Biochemist: The target is a bacterial surface-adhesin protein E-like domain-containing protein.

Target sequence: MKTPPAAIALLLISEAALCGSWSYIGGAYPHAAFIESTTILDEGQNTKGFWLAMVNVDKSLPFDTVVNYVQVDCHQRQLRALQSDFYLRGKRMGGDVIPTLWQHIIPDSMGESYLLFVCQKYDPMNYAIPDTPAMELWKIAQPLIKNNK

Starting minibinder: MLTRRATLVGAEEIVDDDGRPRVRLTVRDDDGVHDFAVSGDAEFFRQAIGSTVYVVAMDPDAESLDDLDSSFAIVFERNGKLYPIQASPLAN

In silico complex, binder last:
């Protein structure tokens, strides 16, 4: 069924350099997750694609940001990453464009929060960081993440 | 979301439930020893035994590597670059 969106995948390697509007979805210390709300794509067959940025303040890791292009199947409640990019203080450290397997979304997980935001426009946090490239979120998100201790 | 630093301590060729060749990786962290499956060149993984790896799961409500029940990334670091590889829990 799922035709690989090869042309879309090429567009998805943009390093999230576009200044986007990053909606805070949640997270527990030392992490926070953001979804870029202006580029959510309807990809057909109950599937939507979106950019997810996962930011951390854990100094023991050699990255502070993982940017994923994610597909969610809104009906089957599954998600997968088509692309992952790892950053440390704005520098791209590595990544891949090999799709992961579809994963079932666990109830009450962060994955369910992504599904509700993307599929049902449920945004209870009502907080967004405007006009910011994904790899720069680590600067802005640090106080937010540290206050969640 | 779970991120964890661990040490790769083992790599063993196995066959998964579909008859495909996989590699069982064994890592050690503060909570103990954990196994999971990857695809790829077993020689690469054996040569990486002793190195630090990073486990990154996009969507688990997990507090340890034993709680992972879906696919995740194991990230290898070499020469200042990160190489994520898809991993999955072993079948019970």
């Amino acid at each position: 069924m799922k035709t690989p969106p090869a042309a879309i995948a090429l567009l998805l390697i943009s390093e999230a350099a576009l200044c986007g509007s990053w909606s805070y979805i949640g997270g527990a210390y030392p992490h926070a997750a953001f979804i870029e709300s202006t580029t959510i794509l309807d990809e057909g067959q109950n599937t939507k694609g979106f950019w997810l940025a996962m930011v951390n303040v854990d100094k023991s890791l050699p990255f502070d940001t993982v940017v994923n292009y994610v597909q969610v199947d809104c009906h089957q409640r599954q998600l997968r990453a088509l692309q992952s990019d790892f950053y440390l203080r704005g520098k791209r450290m590595g990544g891949d464009v090999i799709p992961t397997l579809w994963q079932h979304i666990i109830p009450d997980s962060m994955g369910e929060s992504y599904l509700l935001f993307v599929c049902q426009k449920y945004d209870p946090m009502n907080y967004a960081i405007p006009d910011t490239p994904a790899m720069e979120l680590w600067k802005i998100a640090q106080p937010l993440i540290k206050n969640n201790k | 979301m779970l991120t964890r630093r661990a040490t790769l301590v083992g790599a063993e060729e196995i066959v998964d439930d579909d008859g495909r060749p996989r590699v069982r990786l064994t890592v050690r962290d503060d909570d103990g020893v954990h196994d999971f499956a990857v695809s790829g060149d077993a020689e690469f993984f054996r040569q990486a035994i002793g190195s630090t790896v990073y486990v990154v799961a996009m969507d688990p409500d997990a507090e340890s590597l034993d709680d992972l029940d879906s696919s995740f990334a194991i990230v290898f670091e070499r020469n200042g670059k990160l190489y994520p590889i898809q991993a999955s829990p072993l079948a019970n």

Structural biologist: Every structure and outcome here is computed by prediction, not measured in an assay.

Biochemist: Does changing the binder's Lys81 to Ile gain or lose predicted affinity?

Structural biologist: It loses a great deal. Lys81, on a strand, only grazes the target's Met93, yet with Ile the complex cannot be modelled reliably. That faint contact doesn't explain the loss.

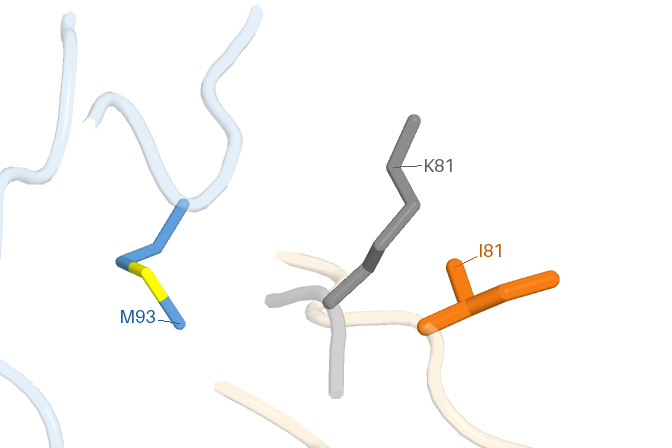
Lys81 to Ile, overlaid on the earlier pose near Met93, with the old side chain gray, the new one orange and target residues blue. The close-ups each come from a single predicted structure, whose polar contacts are dashed; the text counts only contacts that most of the models share.

Biochemist: Would Pro60 to Asn improve on the starting design?

Structural biologist: Yes, a large predicted improvement, so this variant becomes the template, the design we build on. Neither residue at this loop position touches the target consistently. Elsewhere, the binder's Met58 backbone gains a hydrogen bond to the target's Tyr114, and its Met1 settles against the target's Ala32 and Ala33, though binder Ser70 loses its bond to target Gln103. Removing proline may free the loop to fit better.

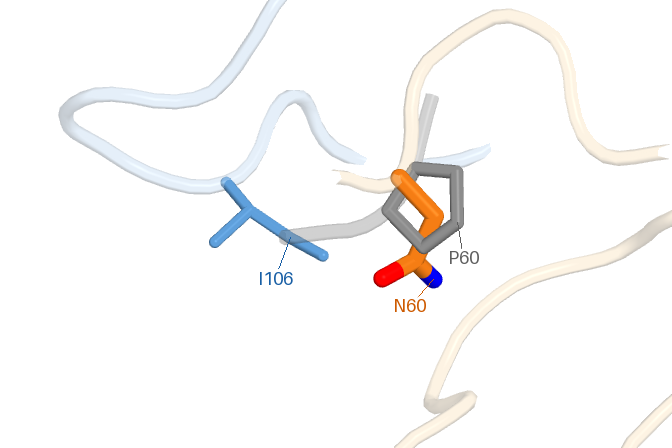
Pro60 to Asn, with the target's Ile106.

Biochemist: Consider Pro84 to Ala. Does it raise, lower or preserve binding?

Structural biologist: It sharply lowers predicted binding. This strand proline rests on the target's Phe86, Gly95 and Asp96, while alanine reaches only Phe86. The ring probably fills space that a methyl group cannot.

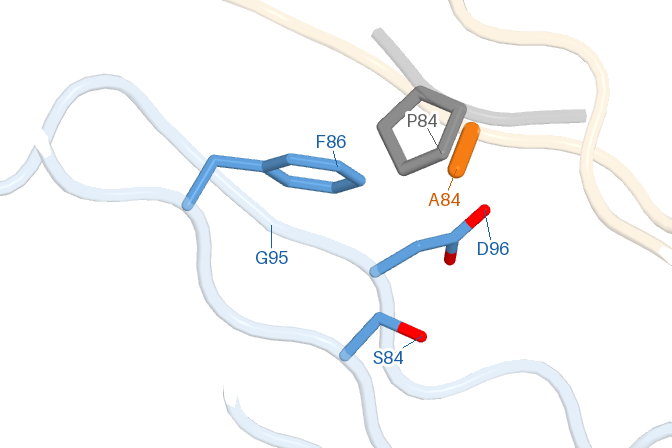
Pro84 to Ala, with the target's Ser84, Phe86, Gly95 and Asp96.

Biochemist: Which way does binding move with Leu82 to Ala?

Structural biologist: Steeply downward in the prediction, with no dependable binding arrangement. Leu82 nestles among the target's Pro62, Phe63, Phe86 and Met93, and pairs its backbone with Met93. Shortening it likely removes a hydrophobic anchor.

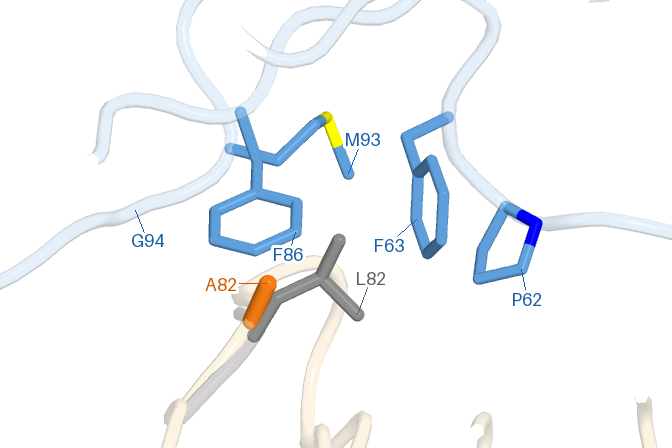
Leu82 to Ala, with the target's Pro62, Phe63, Phe86, Met93 and Gly94.

Biochemist: Does the Asn60 to Asp variant gain or lose affinity?

Structural biologist: Neither; predicted affinity is conserved, and Asn stays. Aspartate leans on the target's Ile106, without evident benefit. That both residues serve fits the idea that losing proline is what matters.

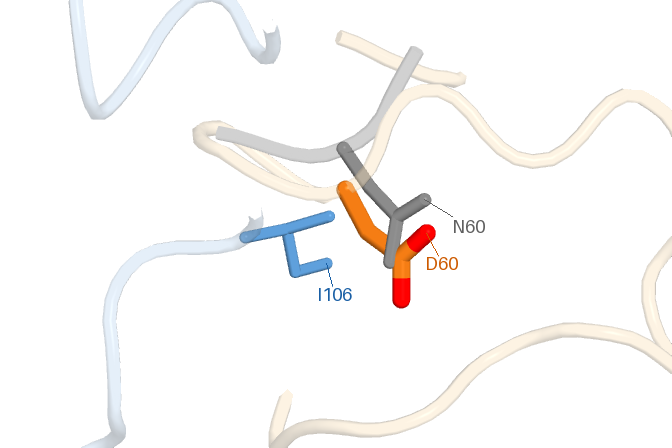
Asn60 to Asp, with the target's Ile106.

Biochemist: Would Ala73 to Gln give us a better binder?

Structural biologist: Yes, a predicted improvement, and it joins the template. Alanine on this strand has no lasting target contact. Glutamine is long enough to lie against the target's Phe86 and hydrogen-bond to its Ser84, which plausibly explains the gain.

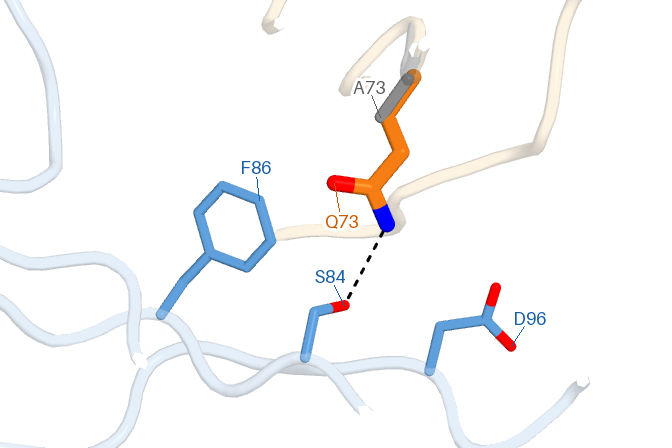
Ala73 to Gln, with the target's Ser84, Phe86 and Asp96.

Biochemist: On this template, what does Pro84 to Ala do?

Structural biologist: It again lowers predicted binding greatly. Alanine keeps the target's Phe86 but gives up its Gly95, and the binder's Gln73 also slips off Phe86. Proline may help seat the neighboring strand too.

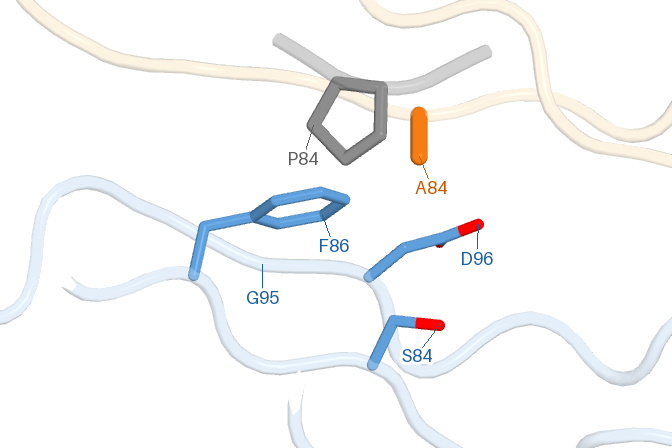
Pro84 to Ala, with the target's Ser84, Phe86, Gly95 and Asp96.

Biochemist: In which direction does Ala57 to Arg shift binding?

Structural biologist: There is no real predicted shift, so the template stands. Either residue at this strand position merely brushes the target's Met54; arginine's charged tip finds no partner on the target.

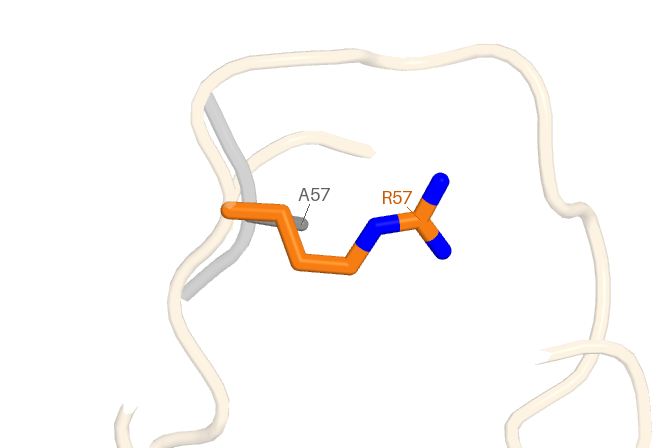
Ala57 to Arg, with no target residue near enough to draw.

Biochemist: Is affinity gained or lost with Met58 to Arg?

Structural biologist: Neither, by prediction, and Met stays. From its loop, methionine contacts the target's Leu52, Met54, Asn68, Val70 and Ala81. Arginine retains only Leu52 and the backbone bond to the target's Tyr114. A new backbone bond from binder Asp59 to target Gly111 may compensate.

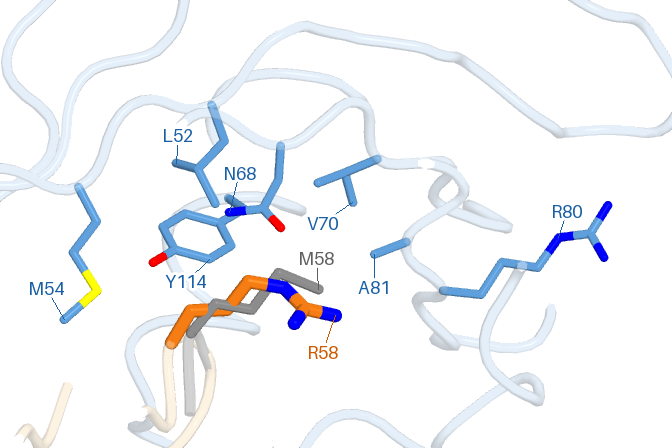
Met58 to Arg, with target residues including Leu52, Met54, Val70 and Tyr114.

Biochemist: Would swapping the template for the Ala57 to Lys variant help?

Structural biologist: Yes, predicted binding improves, making this the new template. Where alanine skims the target's Met54, lysine hydrogen-bonds to its Gln103. The binder's Asp59 backbone also gains bonds to the target's Ser109, Met110 and Gly111. Since arginine brings no benefit, placement probably matters more than charge alone.

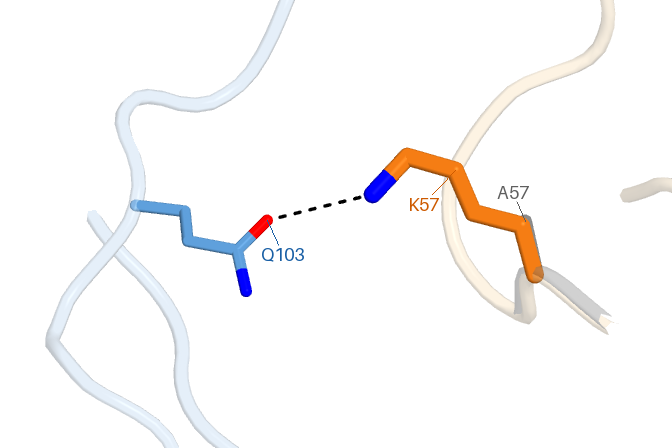
Ala57 to Lys, with the target's Gln103.

Biochemist: Take Ser71 to Tyr. Is binding raised, lowered or preserved?

Structural biologist: Predicted binding is much lower. This loop serine hardly reaches the target's Gln103, whereas tyrosine presses on both Gln103 and Thr100. However, the binder's Met1 leaves the target's Ala32 and Ala33, and its Thr3 loses a hydrogen bond to the target's His31. The bulky ring may nudge the binder out of position.

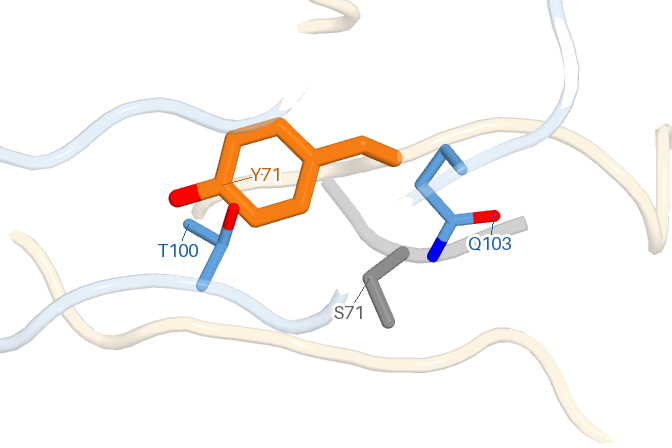
Ser71 to Tyr, with the target's Thr100 and Gln103.

Biochemist: Where does Pro84 to Thr take binding?

Structural biologist: Far downward, as modelled. Threonine touches the target's Phe86 and Asp96 but, like alanine, misses Gly95. The binder's Thr3 and Val56 also lose the target's Phe63. Proline's particular shape or rigidity seems to count.

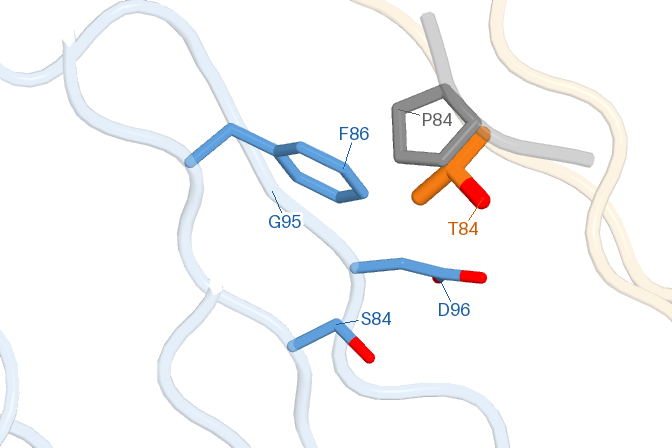
Pro84 to Thr, with the target's Ser84, Phe86, Gly95 and Asp96.

Biochemist: Does Leu82 to Tyr gain or lose affinity?

Structural biologist: It loses heavily in the prediction. Tyrosine keeps leucine's partners and adds a hydrogen bond to the backbone of the target's Pro62. Yet binder Arg5 loses its bond to target Ser60, and binder Gln73 leaves target Phe86. Taken with alanine, this suggests a site sized for leucine.

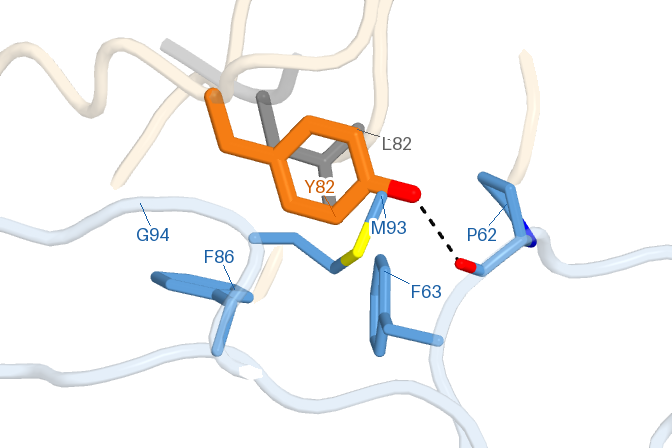
Leu82 to Tyr, with the target's Pro62, Phe63, Phe86, Met93 and Gly94.

Biochemist: Would Met58 to Val be an improvement?

Structural biologist: No, a predicted setback. Valine keeps the target's Leu52 and Met54 and picks up Val66, but loses Asn68, Val70 and Ala81. The binder's Asp59 also loses backbone bonds to the target's Ser109 and Met110. Arginine is tolerated despite sparser packing, so a long, flexible side chain may suit this loop better than a short, branched one.

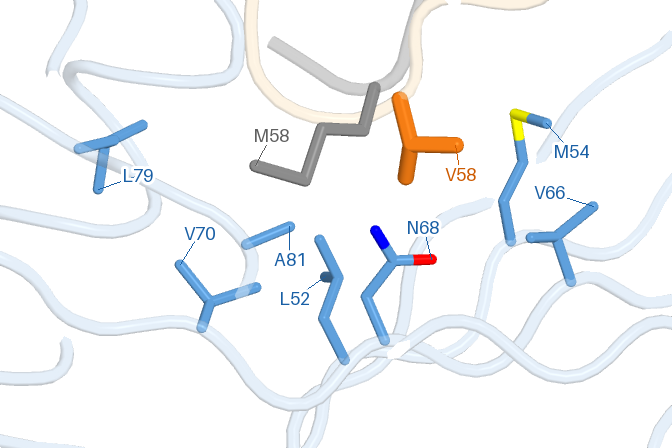
Met58 to Val, with target residues including Leu52, Met54, Val66 and Val70.

Biochemist: Consider Pro84 to His. What happens to binding?

Structural biologist: Predicted binding drops drastically, and no trustworthy complex emerges. Histidine may be too large for proline's spot against the target's Phe86 and Gly95, and it lacks proline's backbone constraint.

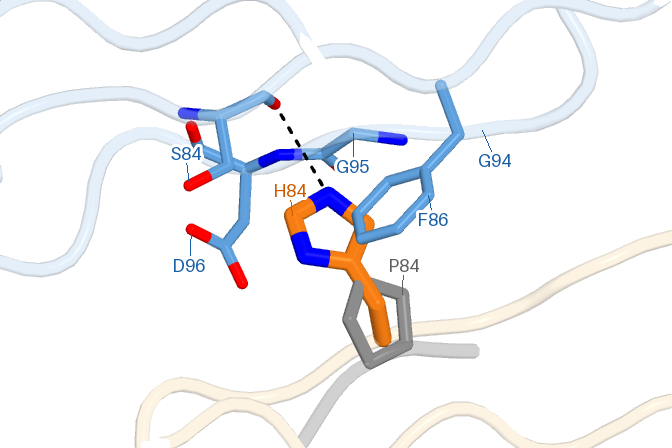
Pro84 to His, with the target's Ser84, Phe86, Gly94, Gly95 and Asp96.

Biochemist: Does Ser71 to Val move binding up or down?

Structural biologist: Neither way in the prediction, so Ser stays. Unlike serine, valine rests on the target's Thr100 and bonds through its backbone to the target's Gln103, for no net gain. The position seems to accept modest bulk, though not tyrosine's.

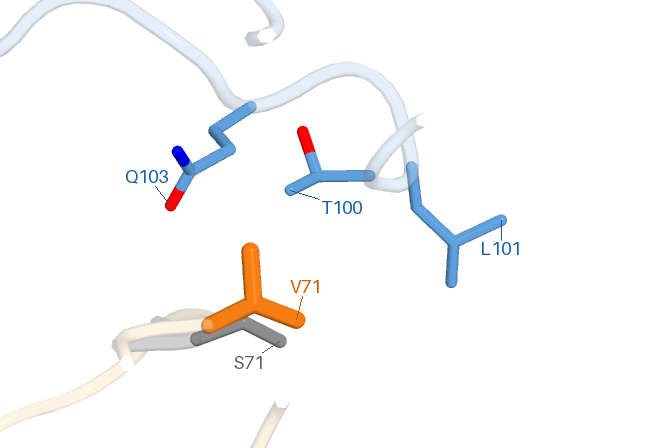
Ser71 to Val, with the target's Thr100, Leu101 and Gln103.

Biochemist: Which design comes out best overall?

Structural biologist: The one combining Pro60 to Asn, Ala73 to Gln and Ala57 to Lys. It is predicted to bind far better than the start, with a confidently modelled interface.

Final sequence: MLTRRATLVGAEEIVDDDGRPRVRLTVRDDDGVHDFAVSGDAEFFRQAIGSTVYVVKMDNDAESLDDLDSSFQIVFERNGKLYPIQASPLAN

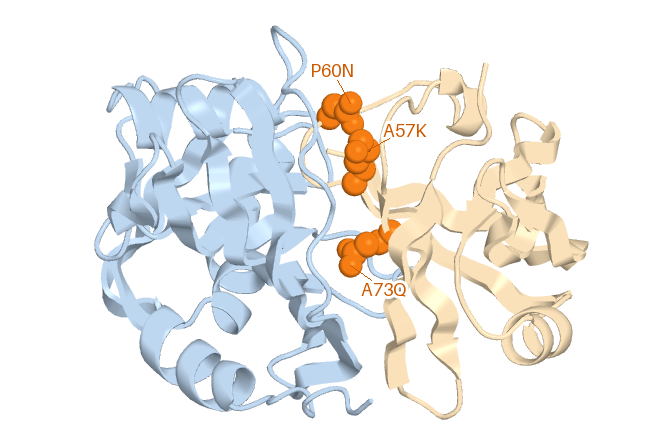
The final complex, with the target pale blue, the binder pale orange and side chains that differ from the start as orange spheres.

Biochemist: What does this target want from a binder?

Structural biologist: The predictions favor close-fitting nonpolar side chains on the target's Pro62, Phe63, Phe86 and Met93 patch. The binder's Leu82 and Pro84 appear central, supported by its Tyr54, Val56 and Val75, which go unvaried here. They also favor a long side chain at binder position 58, facing the target's Leu52, and Asn or Asp at binder position 60. Polar reach helps where it finds a partner: binder Gln73 to target Ser84, and binder Lys57 to target Gln103.

In the binder, they argue against proline at 60, valine at 58, tyrosine at 71, isoleucine at 81, shrinking or enlarging Leu82, and replacing Pro84. An added contact is no guarantee of better predicted binding, especially when others are lost elsewhere.